# Shaping a nanobody against a PIN family toxin

The target is a putative PIN family toxin of a toxin-antitoxin system from the Terrabacteria group: MRVVVDTNVWISGLIVRESPPGLIVSAVRQRRIEVVGSWQLATELAAVLPRPKLRCYEISAEDIRELLVLVGCDLPDVDVDVELHDPRDAPVVAAAIAGRAEAIVTGDRDLLEDEELRAWLTARGMEVISPAELLKQLSV

The starting nanobody is: QVQLVESGGGLVQPGRSLRLSCAASGYTGDILLMAWYRQAPGKQRELVASILITGNTKYADSVKGRFTISRDNGKNTVYLQMNSLKPEDTAVYYCNVGDNDYWGQGTQVTVSS

The predicted pose of the binder on its target:
């Protein structure tokens, strides 16, 4: 299954290993999930991870480097032809289109509950799911 | 506290090369992303090139094939090798760390006959 993982899911997964985001990180490491990345998502991670509010979690340099290798690819920009309530969600949607993802994995309620966006994505073969929903799909 | 110092700018003829350097000091931990931006008179600042700690790079289309960004292991230093310079490359070049949190003072590059 090819997925784009929202930045906050990555960060939460590196901090709390037994949470649904943490189990997604484990599934990626086991190659049960194929990750679609983009330069914009990689630069967002690179900007957020060193911020003071995250330093107390002491996320390892090895985990950070591994993640940046996974997500750091230079895909062509694509237009997002749907209105977004938060323009900061455009990079996740653009990466899903450019990388031909099957799902966007997010805990963001605004994305999960946006019926117009979900309909637009469904017409393009993509779904918006929570980490918990993805784990249910990976059962076995 | 965090200081970025650019160097290597100057006046050169079209078709020549320059190498810019930027040294970062006062930053806690490894710098995950370093970038070069430029600003020509009357224009907005634009991304020229960026490099992740992994070595992955991205370039503006206008500089692809002519410019090379690189970084030195363990020095928090980023370089911009600028080959085949054109008058259109004339600008102040700025070093940047993170999501625009830290900026250098800039170094002038002038490409003129």
């Amino acid at each position: 299954m090819r997925v784009v993982v929202d930045t906050n899911v990555w960060i939460s997964g590196l901090i709390v290993r037994e949470s649904p985001p943490g189990l997604i990180v484990s599934a990626v490491r086991q190659r049960r999930i194929e990750v679609v990345g983009s330069w914009q998502l990689a630069t967002e991670l690179a900007a957020v991870l060193p911020r003071p509010k995250l330093r107390c979690y002491e996320i390892s340099a090895e985990d950070i480097r591994e993640l940046l290798v996974l997500v750091g690819c230079d895909l062509p920009d694509v237009d997002v032809d749907v209105e977004l309530h938060d323009p900061r969600d455009a990079p996740v949607v653009a990466a899903a289109i450019a990388g031909r993802a099957e799902a966007i994995v997010t805990g963001d309620r605004d994305l999960l509950e946006d019926e117009e966006l979900r309909a637009w994505l469904t017409a393009r073969g993509m779904e918006v799911i929570s980490p918990a929903e993805l784990l249910k799909q990976l059962s076995v | 506290q965090v200081q970025l110092v650019e160097s290597g700018g100057g006046l050169v003829q079209p078709g020549r090369s320059l190498r810019l350097s930027c040294a970062a000091s006062g930053y806690t931990g490894d710098i995950l992303l370093m970038a070069w931006y430029r600003q020509a008179p009357g224009k907005q600042r634009e991304l020229v090139a960026s490099i992740l700690i992994t070595g992955n790079t991205k370039y503006a289309d206008s500089v692809k094939g002519r410019f090379t960004i690189s970084r030195d292991n363990g020095k928090n230093t980023v370089y911009l090798q600028m080959n085949s310079l054109k008058p259109e490359d004339t600008a102040v070049y700025y070093c940047n760390v993170g999501d625009n949190d830290y900026w250098g003072q800039g170094t002038q590059v002038t490409v003129s006959s």

The site is mostly helical. One stretch of the target presents W39, T43, A46 and A47, followed by P50 and R55. Another presents I64, R65, L68 and V69, then leads into a loop bearing G72 and D74.

Numbering runs sequentially along each chain, with no antibody scheme, and all changes are in the binder. The structures here are computed rather than measured, so every effect on binding is a prediction.

## Contacts along the helices

What happens with T28→S in CDR1 and T54→D in CDR2?

Prediction: a large loss, with no reliable placement of the binder. Originally, binder T28 only grazes target R55, while T54 rests against target L68 and V69. A charge beside those hydrocarbon side chains is the likelier problem, though the trial does not separate the changes.

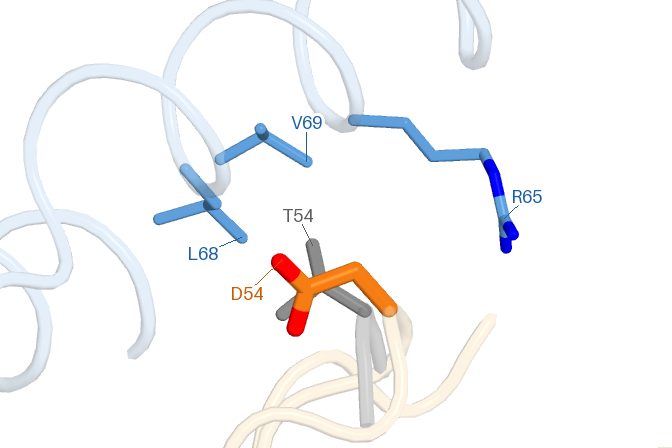
T54→D near target R65, L68 and V69, with the old side chain gray, the new one orange and target residues blue. The close-ups each come from a single predicted structure, whose polar contacts are dashed; only those that persist from model to model count as bonds in the text.

How does the starting design respond to L32→W and L33→V?

Prediction: it binds more weakly. Binder L32 lies against target A46, P50 and I64. Tryptophan gives up A46 and reaches A61, R65 and L68, while the shorter V33 scarcely meets target T43. Binder D30 gains a salt bridge to target R65, but binder S50 loses its hydrogen bond to target W39, and binder T54 leaves target L68. The new shapes may shift CDR2 out of position.

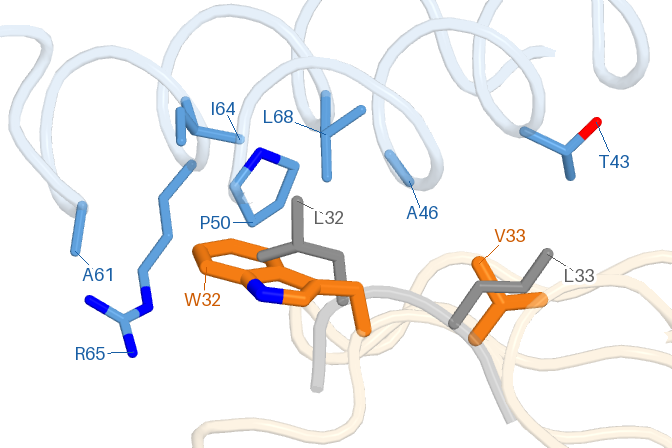
L32→W and L33→V among target T43, A46, P50, I64 and R65.

What about L32→D with T54→S?

Prediction: the pair is strongly disfavored by the calculation, which finds no dependable complex. Aspartate would bring a charge into the nonpolar patch of target A46, P50 and I64, where shedding its water is probably costly. Serine also removes a methyl group beside target L68 and V69.

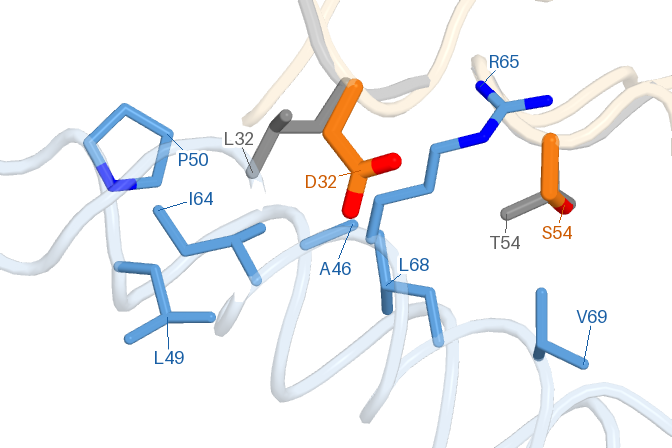
L32→D and T54→S, laid onto the earlier design's pose, near target A46, P50, I64, L68 and V69.

And if T54→D is paired with D99→R in CDR3?

Prediction: another large loss, and the binding arrangement is uncertain. Binder D99 originally contacts the small target A47, and arginine adds length while reversing the charge. Both trials containing D54 fare badly, which suggests, without isolating it, that aspartate suits target L68 and V69 poorly.

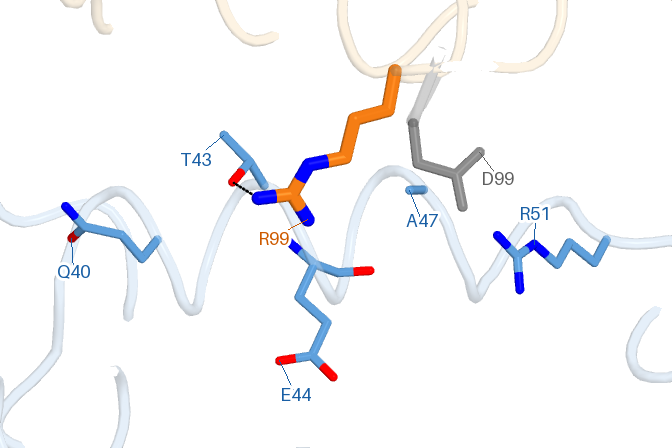
D99→R near target T43, E44, A47 and R51.

## Around target W39

What do the aromatic changes L32→Y and L52→W bring?

Prediction: the variant is far less likely to bind, and the model cannot place it securely. Binder L32 fits against target A46, P50 and I64, and binder L52 against target W39. Broad, rigid rings may not fit the spaces these leucines occupy.

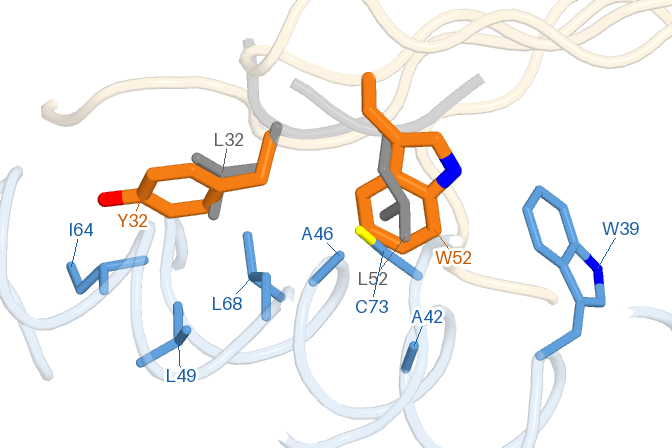
L32→Y and L52→W with target W39, A42, A46, I64 and L68.

How do L33→Y and I53→Q fare?

Prediction: they underperform badly in silico, leaving no trustworthy contacts to inspect. Tyrosine might crowd target T43, which binder L33 touches. Binder I53 hydrogen-bonds to target R65 through its backbone, which glutamine also has, so that bond offers no clear explanation.

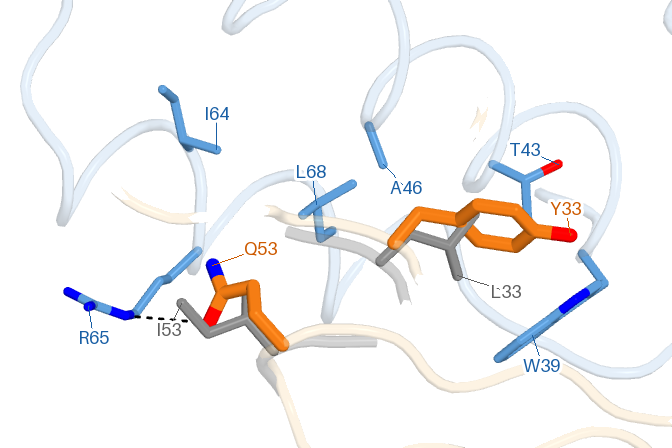
L33→Y and I53→Q near target W39, T43, R65 and L68.

What follows from trimming side chains with L52→V and T57→S?

Prediction: much weaker binding, with no settled position on the target. Binder L52 leans on target W39, whereas T57 only brushes it. Valine may be too short to preserve that fit, even though it remains hydrophobic.

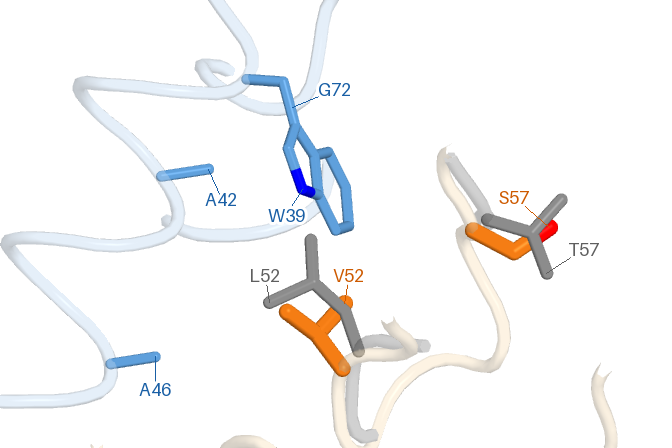
L52→V and T57→S beside target W39, A42 and G72.

What if CDR2 takes S50→F, L52→I and N56→L together?

Prediction: a large loss, without a credible bound structure. All three original residues meet target W39. Binder S50 hydrogen-bonds to it, and binder N56 also bonds to the backbone of target G72. Phenylalanine and leucine side chains can make neither bond, so the added hydrophobic surface probably comes at the cost of specific polar contacts.

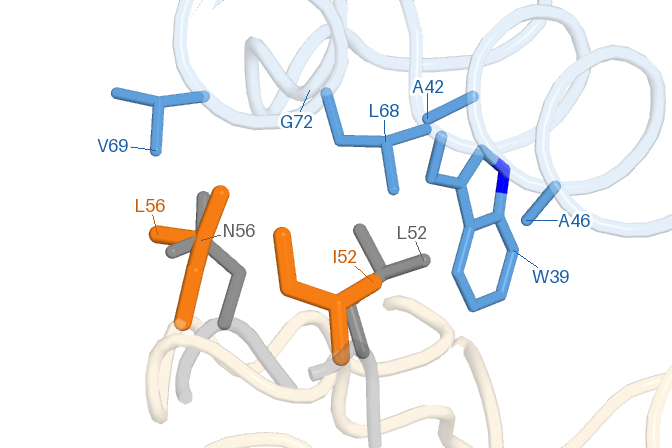
L52→I and N56→L around target W39, L68 and G72.

## From target R55 to the G72 loop

The starting sequence is still the best design so far. How does it compare with a variant carrying T28→D, L33→M and N56→S?

Prediction: the variant binds more tightly. Binder D28 forms a salt bridge with target R55, which threonine hardly reached. Flexible M33 keeps target T43 and adds W39, and binder D99 now meets T43 too. Binder S56 stays against W39 but loses the hydrogen bond to target G72. The new contacts plausibly outweigh that loss, and all three changes are carried forward.

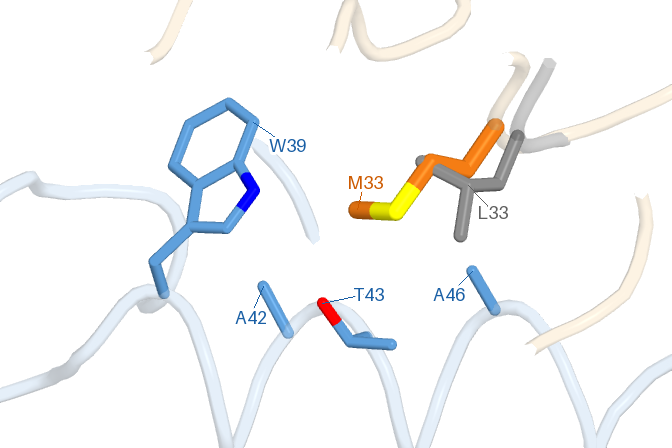
L33→M with target W39, A42, T43 and A46.

On this new background, what do Y27→H and T57→I do?

Prediction: a loss, so neither is kept. Before and after, binder position 27 only skims target P50, and position 57 skims target W39. The differences appear elsewhere: binder M33 loses target W39 and T43, and binder D99 loses T43. The local contacts do not explain that shift.

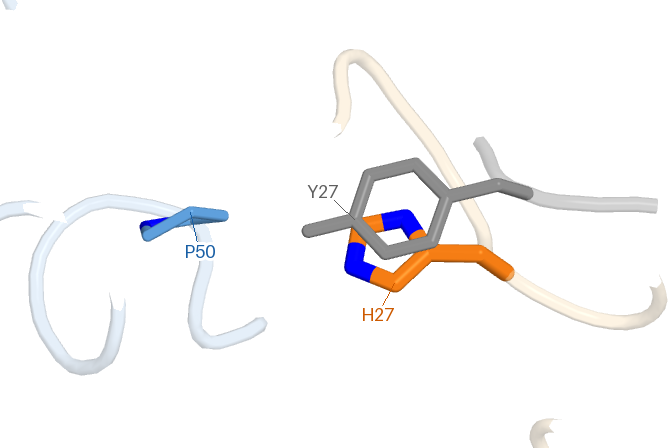
Y27→H beside target P50.

What comes of T54→V together with S56→N, a return to asparagine?

Prediction: the pair is favored by the calculation. Valine resembles threonine with a methyl in place of the hydroxyl, and it keeps target L68 and V69 while adding R65. Binder N56 restores the hydrogen bond to the target G72 backbone. Binder L52 also gains target L68, and binder D30 forms a salt bridge with target R65. A better nonpolar match and the recovered bond may both contribute, and both changes join the best design so far.

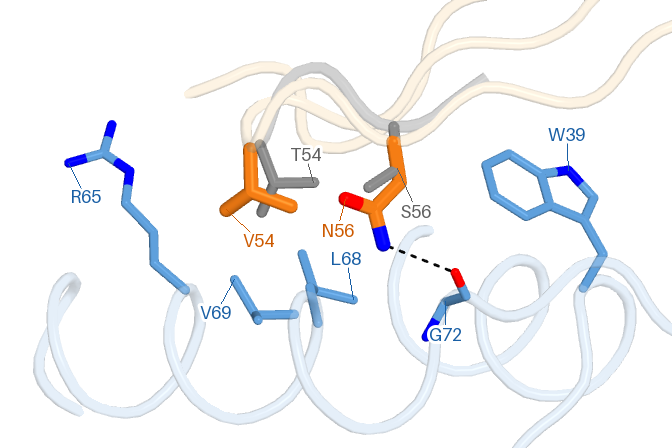
T54→V and S56→N with target W39, R65, L68, V69 and G72.

## The patch around binder L32

How are L32→K and L52→M received?

Prediction: binding is far less likely, and no convincing complex emerges. In the best design so far, binder L32 touches target A46, P50, I64 and L68, while binder L52 spans target W39 and L68. Lysine's charge is probably as unsuitable on this patch as aspartate's, and methionine may not reproduce leucine's branched fit.

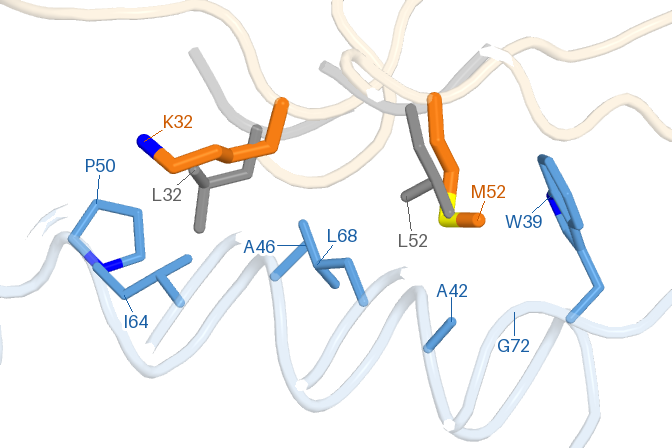
L32→K and L52→M among target W39, A46, P50, I64 and L68.

What of the uncharged replacements D28→N, L32→S and T57→S?

Prediction: a large loss, with the binder's placement unresolved. Asparagine cannot keep the salt bridge to target R55, and serine is too small and polar to cover the patch beneath binder L32. Either seems more important than trimming binder T57, which has little contact with target W39.

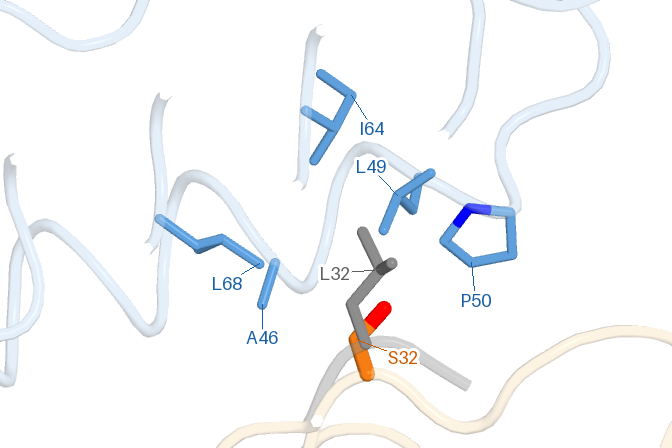
L32→S near target A46, L49, P50, I64 and L68.

## Beside target W39, A47 and D74

Where do S50→Y and G98→F lead?

Prediction: to much weaker binding and no well-defined complex. Binder S50 nestles against target W39 and hydrogen-bonds to it, while binder G98 lies at the edge of target A47. Large rings may crowd either spot. Both trials with an aromatic residue at 50 do poorly, although neither tests it alone.

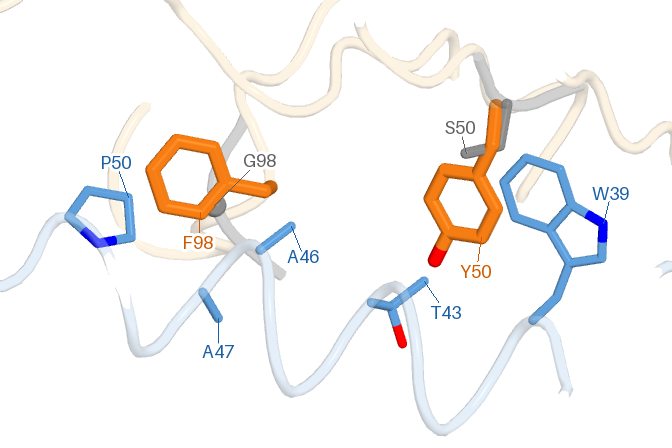
S50→Y and G98→F near target W39, T43, A46 and A47.

What is the effect of K58→H with G98→N?

Prediction: this variant outperforms the best design so far in silico, and both changes are kept. Binder H58 retains contact with target W39 and D74, replacing lysine's salt bridge to D74 with a hydrogen bond. Binder N98 settles against target A46. Elsewhere, binder D28 adds a backbone hydrogen bond to target R55 and binder L32 reaches target L49, while binder D30 loses its salt bridge to target R65. A closer overall fit may compensate for the lost charge pairs, but neither change can be credited alone.

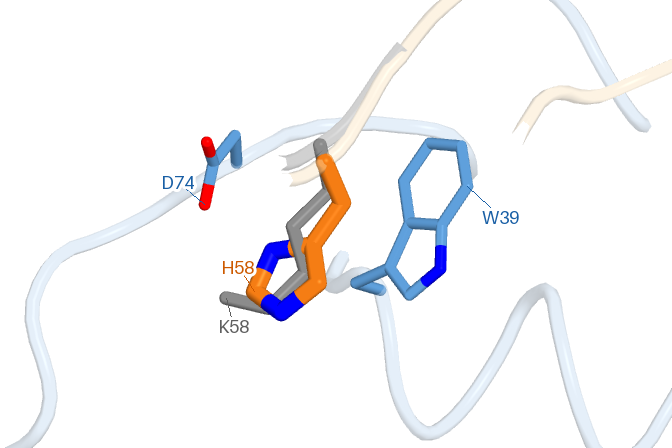
K58→H with target W39 and D74.

## The whole interface

The best design overall, a large predicted gain over the start, is: QVQLVESGGGLVQPGRSLRLSCAASGYDGDILMMAWYRQAPGKQRELVASILIVGNTHYADSVKGRFTISRDNGKNTVYLQMNSLKPEDTAVYYCNVNDNDYWGQGTQVTVSS

It carries T28→D, L33→M, T54→V, K58→H and G98→N, and its modelled interface is well defined.

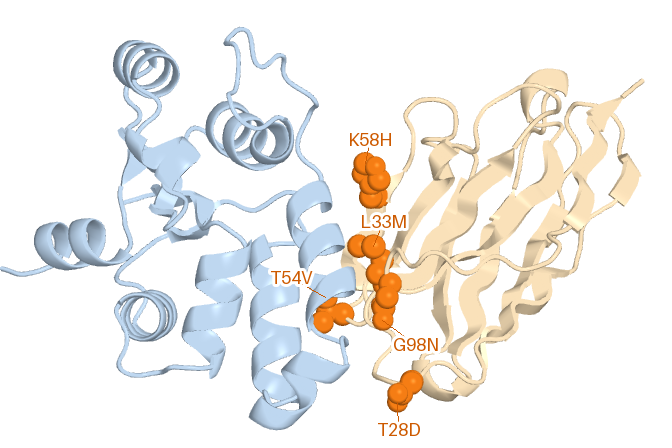
The final complex, with the target pale blue, the binder pale orange and side chains that differ from the start as orange spheres.

What does this target want from a binder? The predictions favor medium-sized nonpolar side chains at the center: leucine at 32 on the target patch of A46, L49, P50, I64 and L68, and valine at 54 against target R65, L68 and V69. They favor surrounding target W39 with mixed chemistry, namely nonpolar M33 and L52, a small hydrogen-bonding S50, and polar N56 and H58.

Toward the edges, the favored design pairs binder D28 with target R55, N56 with the target G72 backbone, and H58 with target D74. Binder N98 and D99 rest on target A46 and T43.

Because the changes come in groups, the warnings for single positions are inferences. The predictions argue against charged, small polar or aromatic residues at binder position 32, aspartate at 54, aromatic rings at 50, and replacing L52, even with another hydrophobic side chain.